Editing a Nanobody Against a DUF2442 Domain-Containing Protein

A tryptophan, with its broad indole ring, sits in one of the helices of our target, a bacterial DUF2442 domain-containing protein. The same region offers a nonpolar run of proline, methionine and leucine, along with several charged side chains.

The target sequence is: MQRSNTPPPDVKAVRITEKRLTFDLEDGRTISVPLACYPTLMLATPRERAHFEICHSSVHWPKLDCDISSDGLLRGAPEARKYAEKAWRNRCHPAPRLIPEMAGKA

The binder, a nanobody of 118 residues, starts as: EVQLVESGGGVVQPGGSLRLSCAASGFTFSFSLMAWYRQAAGIERELIASIISPDFKLYVDSVKGRFTISRDNSENTMYLQMNSLRAEDTGLYYCARVVPTAGLTFYWGQGTLVTVSS

Predicted structure:
Amino acid sequence: MQRSNTPPPDVKAVRITEKRLTFDLEDGRTISVPLACYPTLMLATPRERAHFEICHSSVHWPKLDCDISSDGLLRGAPEARKYAEKAWRNRCHPAPRLIPEMAGKA
Amino acid sequence: EVQLVESGGGVVQPGGSLRLSCAASGFTFSFSLMAWYRQAAGIERELIASIISPDFKLYVDSVKGRFTISRDNSENTMYLQMNSLRAEDTGLYYCARVVPTAGLTFYWGQGTLVTVSS
């Protein structure tokens, strides 16, 4: 009941540097992880990183479609590989325009 | 000063293999965002593969299953193992360091030529 059912702590503040993502939690803890664990944030501009919304125990970056929970940070869970790869593909110089396979025909 | 030096290019027959190396200096290599780009004749430089860590690698679809990117942080070296090479893999292969800024800043090596021909 109480262990895995303990609600994740609310996020009080978020700080991001070139190397670290840090959450200050309402329960008084501060958690800091390498930014490289979240390539979507790592590849983002400082302006995009700064544009976030705190909602209880989660932080959402609307321009990046990225959500990180205090519980995820506490567990050391890195960003899901699929989202990291998408962010990378979009950021590492737009690949020479891929003509979408018959995208305009359907 | 950032320096990237590619090596390992050459001439190979279709179906052959090559291993490219990129020796890096002048920056903190660990957790740096590194990539291989390819430039074929008449085409802009295109991303082939990139790496942050063993857990975060990316490949374009045309090379998945054939190419493997890796890095050795103790030797400040990134690698690209290219297997099952095809004629369309011919081109100048560049090592790149990518630095996230307001836009991305790229540091390029000189390139190493790979020619796949019968």
């Amino acid at each position: 009941m109480q262990r895995s059912n303990t609600p994740p702590p609310d996020v009080k503040a978020v700080r991001i540097t070139e190397k670290r993502l840090t959450f200050d939690l309402e329960d008084g803890r501060t958690i800091s992880v390498p930014l490289a664990c979240y390539p979507t944030l790592m590849l983002a501009t400082p302006r995009e990183r700064a544009h976030f919304e705190i909602c209880h125990s989660s932080v959402h970056w609307p321009k990046l479609d990225c959500d990180i929970s205090s519980d995820g940070l506490l567990r050391g869970a890195p960003e899901a590989r699929k989202y990291a790869e998408k962010a990378w593909r979009n950021r590492c110089h737009p690949a020479p325009r891929l003509i979408p396979e018959m995208a305009g025909k359907a | 000063e950032v320096q990237l030096v590619e090596s390992g290019g050459g001439v190979v027959q279709p179906g052959g293999s090559l291993r490219l190396s990129c020796a890096a200096s002048g920056f903190t290599f660990s957790f740096s965002l590194m990539a291989w780009y390819r430039q074929a004749a008449g085409i802009e430089r295109e991303l082939i593969a990139s790496i942050i860590s063993p857990d975060f690698k990316l490949y374009v679809d045309s090379v998945k299953g054939r190419f493997t990117i890796s890095r050795d942080n103790s030797e400040n070296t990134m690698y690209l193992q290219m297997n099952s090479l095809r004629a369309e893999d011919t081109g100048l292969y560049y090592c790149a360091r990518v630095v996230p800024t307001a836009g991305l800043t790229f540091y390029w090596g000189q390139g190493t030529l790979v020619t796949v021909s019968s």

Because the structures here are modeled rather than measured, every effect on binding should be read as a prediction. Each step edits the baseline, the best binder so far, and is compared with it. Residues are numbered sequentially along each chain, without an antibody numbering scheme.

Step 1 is Leu33Phe/Met34Phe, in CDR1, the first of the binder's three recognition loops. The starting design has no reliable placement on the target, so neither old residue has assignable contacts. Set against the baseline, the variant's predicted binding is about equivalent. It too lacks a settled position, and the edits are dropped.

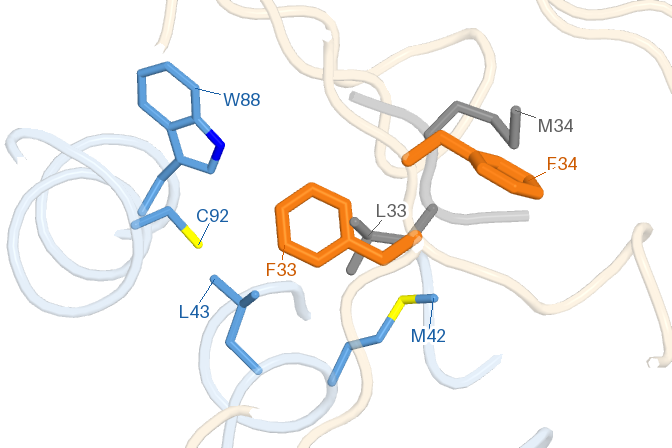
Leu33Phe/Met34Phe, with old side chains in gray, new ones in orange, and target Met42, Leu43, Trp88 and Cys92 in blue. Here and below, any dashes link polar atoms that lie close in one sampled model; a bond that most other predictions lack is treated as absent in the text.

Step 2 is Ile52Phe, in CDR2, where the isoleucine's partners are likewise unknown. Applied to this binder, the edit yields a looser predicted binder. The phenylalanine variant cannot be placed reliably either, so no contacts explain the result. The starting design remains the baseline.

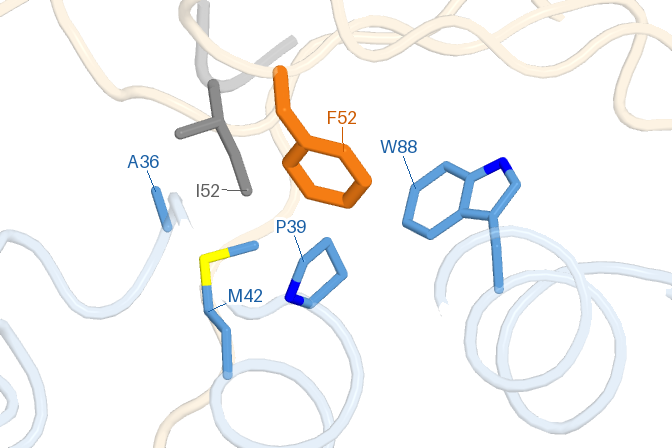
Ile52Phe with target Ala36, Pro39, Met42 and Trp88.

Step 3, Leu33Ile/Pro100Ile, changes CDR1 and CDR3 at two positions with no defined contacts. The pair likely makes the nanobody a far tighter binder than the baseline. A well-defined complex appears, with binder Ile33 against target Met42 and binder Ile100 against target Leu43 and Thr45. Branched hydrocarbon plausibly suits this largely nonpolar patch, and removing proline may free the loop to reach it, though the two contributions cannot be separated. This design becomes the baseline.

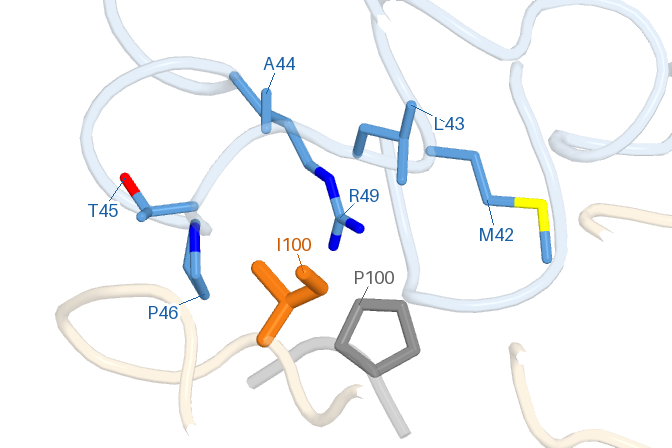
Pro100Ile with target Met42, Leu43, Ala44 and Thr45.

Step 4 is Phe56Gly/Gly103Ala. Binder Phe56 lies against target Cys37, Pro39, Pro78, Glu79 and Ala84, while binder Gly103 only grazes target Thr45. Introduced into the baseline, the pair produces a large loss in predicted binding. The complex is no longer well defined. Removing a ring that bridges two stretches of the target is a plausible cause, although the added methyl at 103 may contribute.

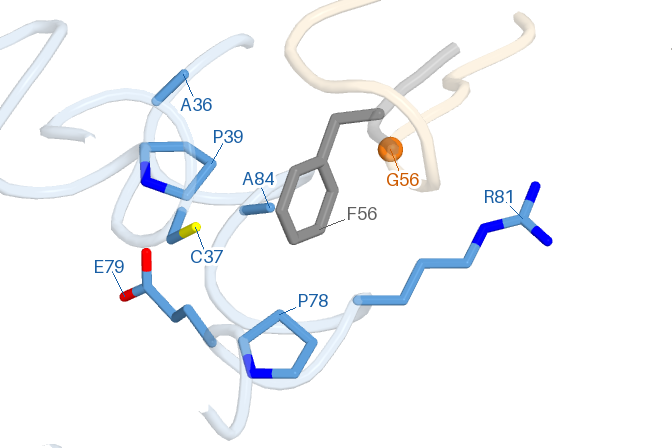
Phe56Gly with target Cys37, Pro39, Pro78, Glu79 and Ala84.

Step 5 is Leu104Asn/Thr105Val, in CDR3. The leucine rests on target Arg91, and the threonine has no consistent partner. Compared with the baseline, this variant is predicted to bind far worse. Its placement becomes uncertain. Arginine has a hydrocarbon stem beneath its charged tip, which leucine may cover better than a polar amide can, but the valine could also be responsible.

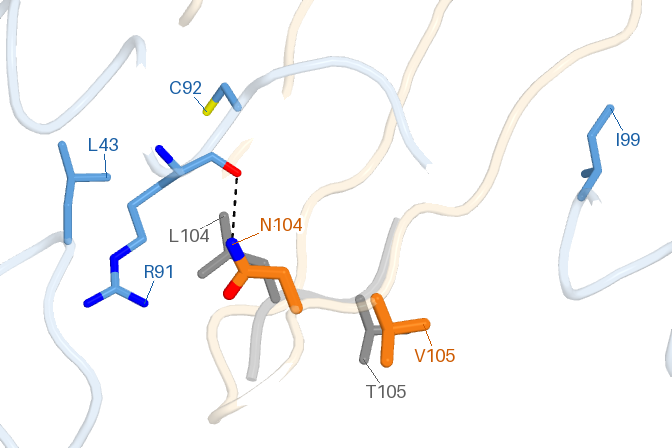
Leu104Asn/Thr105Val with target Leu43, Arg91, Cys92 and Ile99.

Step 6, Phe56Trp/Thr101Gln, enlarges the ring that spans target Cys37, Pro39, Pro78, Glu79 and Ala84, and replaces a threonine that brushes target Thr45 and Pro46. These edits yield a much looser binder in the prediction. No dependable complex forms. The space at binder position 56 may be too confined for an indole, though the glutamine's effect is not isolated.

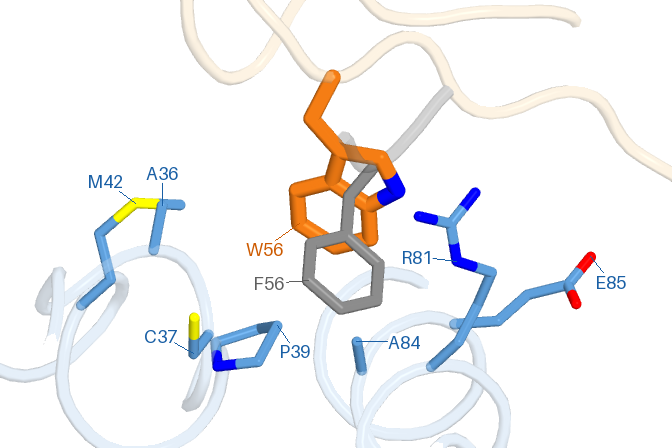
Phe56Trp with target Cys37, Pro39, Arg81 and Ala84.

Step 7 is Ile52Met/Leu58Tyr, both in CDR2. The isoleucine touches target Pro39 and Leu43, and the leucine touches target Glu85 and Trp88. Together the edits likely make the binder far looser than the baseline. New contacts cannot be assigned. A flexible methionine, a bulky tyrosine or both may disturb the fit against the target's helices.

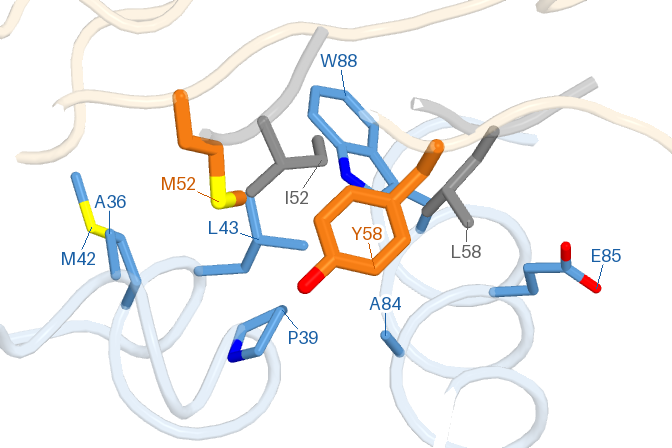
Ile52Met/Leu58Tyr with target Pro39, Leu43, Glu85 and Trp88.

Step 8 is Val99Ala/Leu104Ile, in CDR3, where the valine makes no lasting contact and the leucine meets target Arg91. Introduced into the baseline, the pair produces a gain in predicted binding. Binder Ile104 still meets Arg91, and binder Ala99 still has no regular partner. The nanobody shifts, and its Leu47 leaves target His93. These contacts do not explain the gain, which may come from a change in loop shape. Both edits are carried forward.

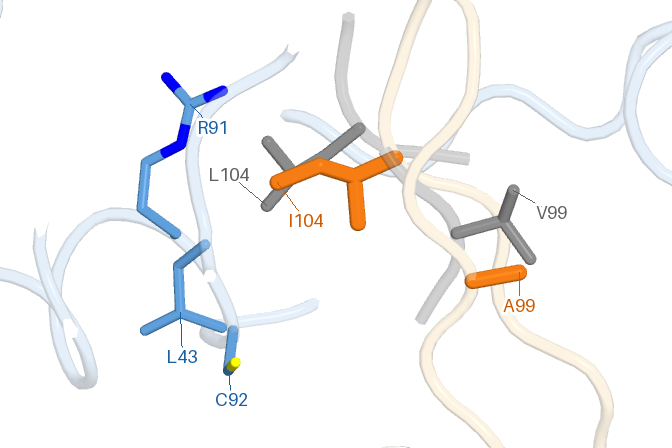
Val99Ala/Leu104Ile with target Leu43, Arg91 and Cys92.

Step 9, Ile104Glu/Thr105Ile, puts an acid in place of the isoleucine on target Arg91 and changes the unengaged threonine beside it. Against the baseline, the variant's computed binding is far worse. It has no trustworthy placement, and so no evidence of a salt bridge. Position 104 may need nonpolar packing more than an opposite charge, although, as in step 5, binder Thr105 changes too.

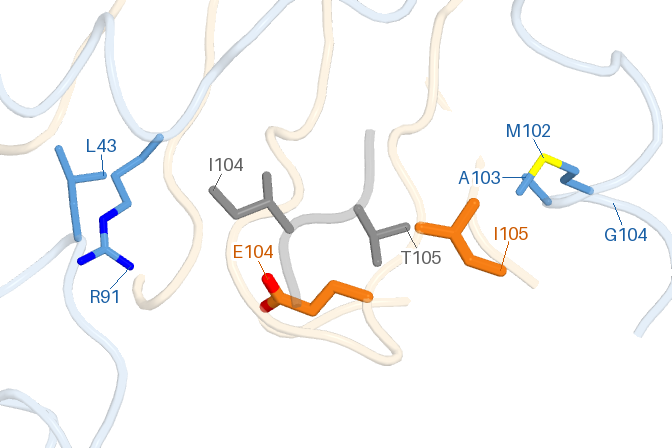
Ile104Glu/Thr105Ile with target Leu43, Arg91 and Met102.

Step 10, Ile100Val, trims one carbon from the side chain on target Leu43 and Thr45. It yields a binder predicted to be about equivalent to the baseline. Valine keeps both partners and adds target Ala44, while binder Ile52 loses touch with target Leu43. Either branched side chain appears adequate here, and the baseline keeps isoleucine.

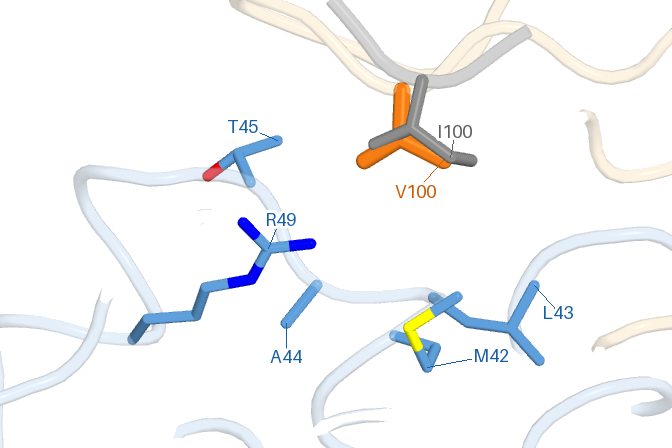
Ile100Val with target Leu43, Ala44 and Thr45.

Step 11, Ile33Ala, shortens a CDR1 side chain that now lies on target Met42 and Leu43. The edit likely makes the binder much looser than the baseline. The nanobody moves, the alanine touches target Trp88 instead, and the salt bridge from binder Lys64 to target Glu85 is lost. The bulk of isoleucine probably helps hold the whole interface in register.

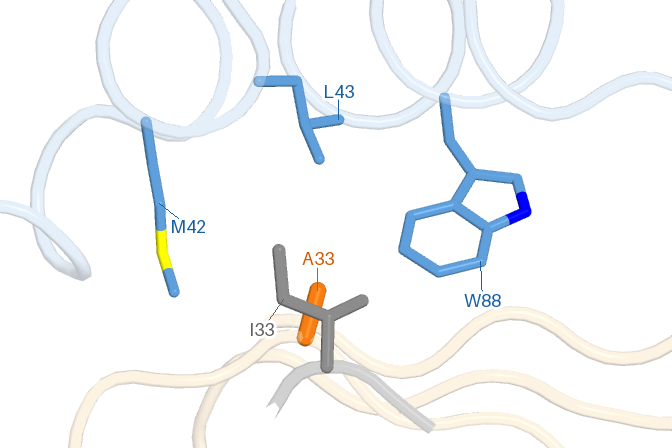
Ile33Ala with target Met42, Leu43 and Trp88.

Step 12 is Ile52Trp. In this baseline the isoleucine sits among target Pro39, Met42, Leu43 and Trp88. Introducing tryptophan produces a large loss in modeled binding. It reaches the same residues, but the nanobody is displaced. Binder Phe56 leaves target Cys37 and Glu79, and binder Lys64 loses its salt bridge. Like charges also approach, binder Asp61 nearing target Glu85 and binder Lys64 nearing target Arg81. The indole seems to fit only at the expense of contacts elsewhere.

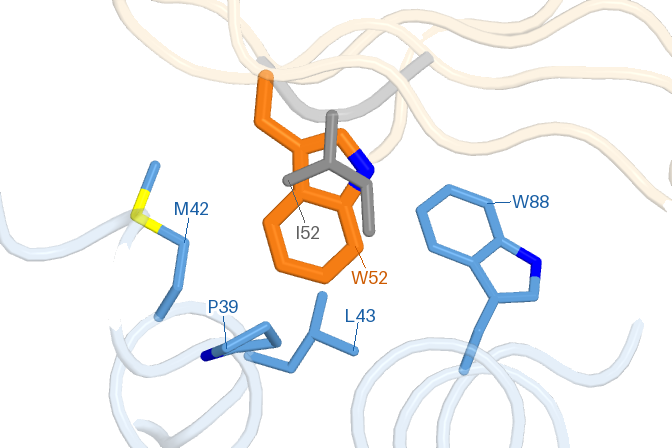
Ile52Trp with target Pro39, Met42, Leu43 and Trp88.

Step 13 is Ile100His/Phe106Asp, in CDR3. The isoleucine covers target Leu43 and Thr45, and the phenylalanine covers target Cys92 and Leu98. Weighed against the baseline, the variant is expected to bind far worse. It loses its defined position. Both edits put polar groups where nonpolar ones were packed, so either could carry the cost of shedding water without finding a partner.

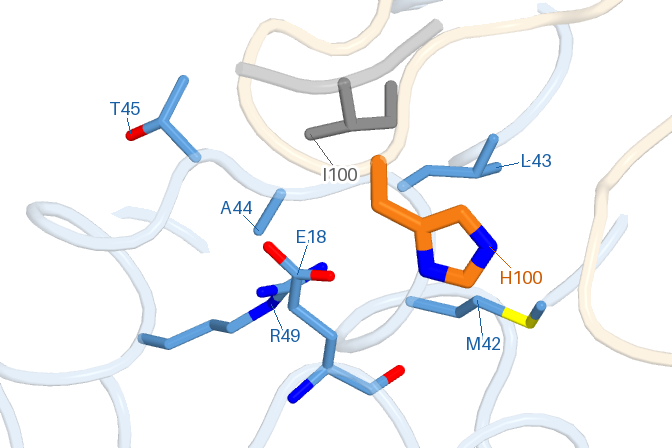
Ile100His with target Leu43, Ala44, Thr45 and Arg49.

Step 14, Ser53Asp, changes a CDR2 serine that rests against target Ala36. Applied to this binder, it yields a far looser predicted complex. No reliable contacts remain to inspect. Aspartate is larger than serine and charged, and the spot beside the alanine may offer neither room nor compensation for that charge.

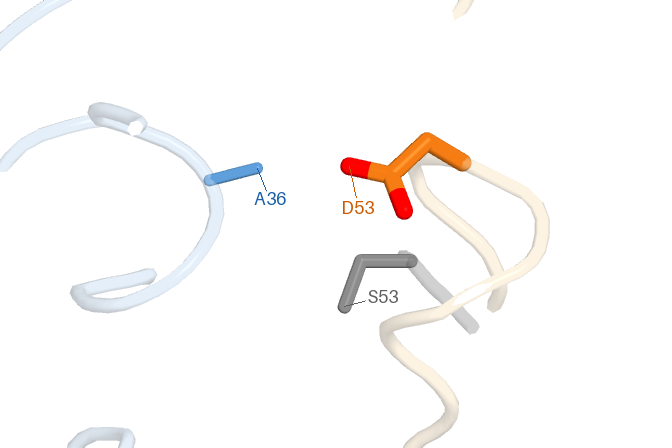
Ser53Asp with target Ala36.

Step 15 applies Ile52Phe to the present baseline, whose isoleucine contacts target Pro39, Met42, Leu43 and Trp88. The edit likely makes the binder far tighter. Phenylalanine keeps those partners as the nanobody resettles. Target Arg81 gains a backbone hydrogen bond with binder Asp55 and packing from binder Phe56, while binder Leu58 leaves target Trp88 and binder Ile100 leaves target Thr45. A phenyl ring appears to fill this space without the disruption caused by an indole. The same edit is unfavorable in step 2, which suggests that its value depends on edits adopted since. It joins the baseline.

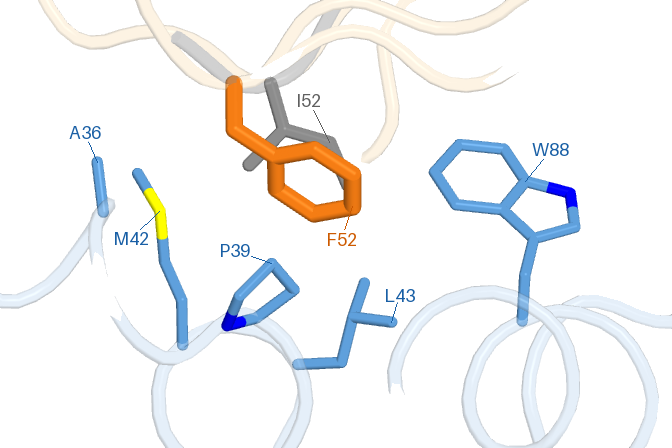
Ile52Phe with target Pro39, Met42, Leu43 and Trp88.

Step 16, Ser53Ile, replaces a serine that now only skims target Ala36. Introduced into the baseline, it produces a large loss in predicted binding. The variant has no dependable placement. Since an acidic and a nonpolar replacement both fare poorly, small size, or serine's influence on the loop's shape, probably matters here.

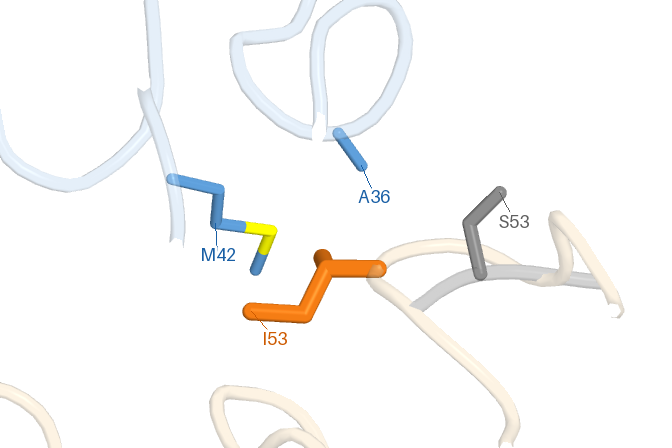
Ser53Ile, laid onto the earlier design's pose, with target Ala36 and Met42.

Step 17 is Ser50Arg/Ile104Thr. The CDR2 serine lies against target Trp88, and the CDR3 isoleucine against target Arg91. Next to the baseline, the variant's predicted binding is far worse. Neither new residue holds a steady contact, and the nanobody shifts. Its framework Tyr37 loses hydrogen bonds to target Trp88 and the target Cys92 backbone, and its Asp55 loses the bond to target Arg81. Arginine may be too long to sit by the indole, and threonine may offer too little nonpolar surface.

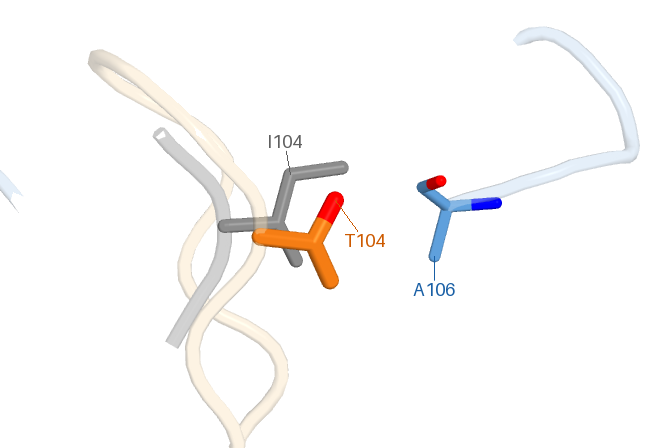
Ile104Thr, with the old binder laid onto the new pose, and target Ala106.

Step 18, Ser50Met/Gly103Tyr, enlarges both the serine on target Trp88 and the glycine that grazes target Thr45. The pair yields what is computed to be a much looser binder. Methionine reaches target Trp88 and Cys92, but binder Ile33, Ala35 and Phe52 all lose contact with the indole. Tyrosine still only grazes Thr45. The methionine plausibly crowds its neighbors off the tryptophan, though losing a flexible glycine could also matter.

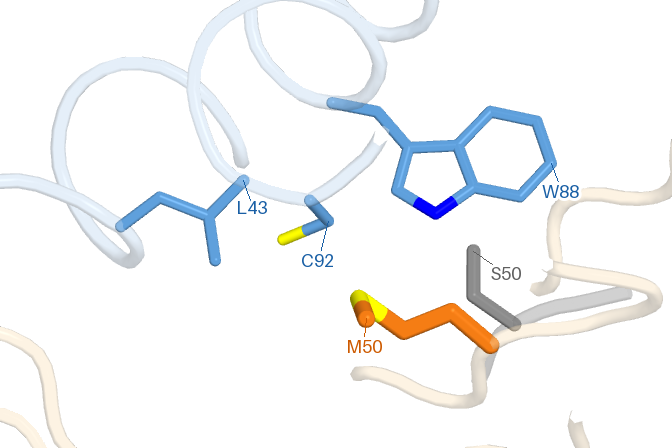
Ser50Met with target Leu43, Trp88 and Cys92.

Step 19, Phe52Val, shrinks the side chain set among target Pro39, Met42, Leu43 and Trp88. It likely makes the binder far looser than the baseline. Valine retains only Pro39 and Trp88. Binder Tyr37 loses its hydrogen bond to Trp88, binder Phe56 leaves target Glu79, and binder Leu58 trades target Ala84 for Trp88. Closer packing of binder Ser53 on target Ala36 does not compensate. Valine is probably too short to span the patch.

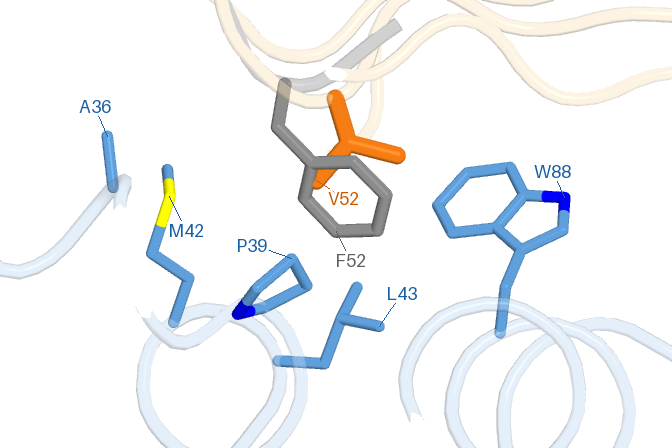
Phe52Val with target Pro39, Met42, Leu43 and Trp88.

The best design overall is the baseline from step 15, carrying Leu33Ile/Ile52Phe/Val99Ala/Pro100Ile/Leu104Ile. It is predicted to bind far better than the starting nanobody, with a confidently modeled interface.

Its sequence is: EVQLVESGGGVVQPGGSLRLSCAASGFTFSFSIMAWYRQAAGIERELIASIFSPDFKLYVDSVKGRFTISRDNSENTMYLQMNSLRAEDTGLYYCARVAITAGITFYWGQGTLVTVSS

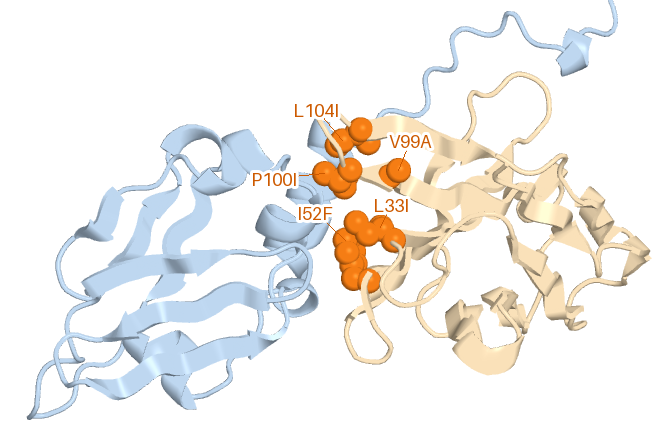
The whole final complex, with the target in pale blue, the binder in pale orange, and side chains that differ from the start as orange spheres.

For this target, the predictions favor closely sized nonpolar side chains over its Pro39, Met42, Leu43 and Trp88. Once the surrounding interface is in place, binder position 52 does best with phenylalanine: isoleucine and valine seem too small, and tryptophan too large. Position 33 favors isoleucine over alanine, and position 100 accepts isoleucine or valine. Binder Ala35, Tyr37, Leu47, Ser50 and Val98 complete the enclosure of the target's tryptophan, with Tyr37 supplying hydrogen bonds.

Around this center, the predictions favor keeping binder Phe56 across the target's Pro39 and Pro78 segments, binder Ile104 on target Arg91, and binder Phe106 on target Cys92, although these positions are tested only in paired edits. Polar support comes from backbone hydrogen bonds between binder Asp55 and Lys57 and target Arg81, and from the salt bridge between binder Lys64 and target Glu85. The predictions argue against enlarging binder Ser53 and, less certainly, against bulk at binder position 50, glycine or tryptophan at 56, and polar groups at 100, 104 or 106. They also disfavor a side chain that keeps its own contacts while pulling its neighbors away from theirs.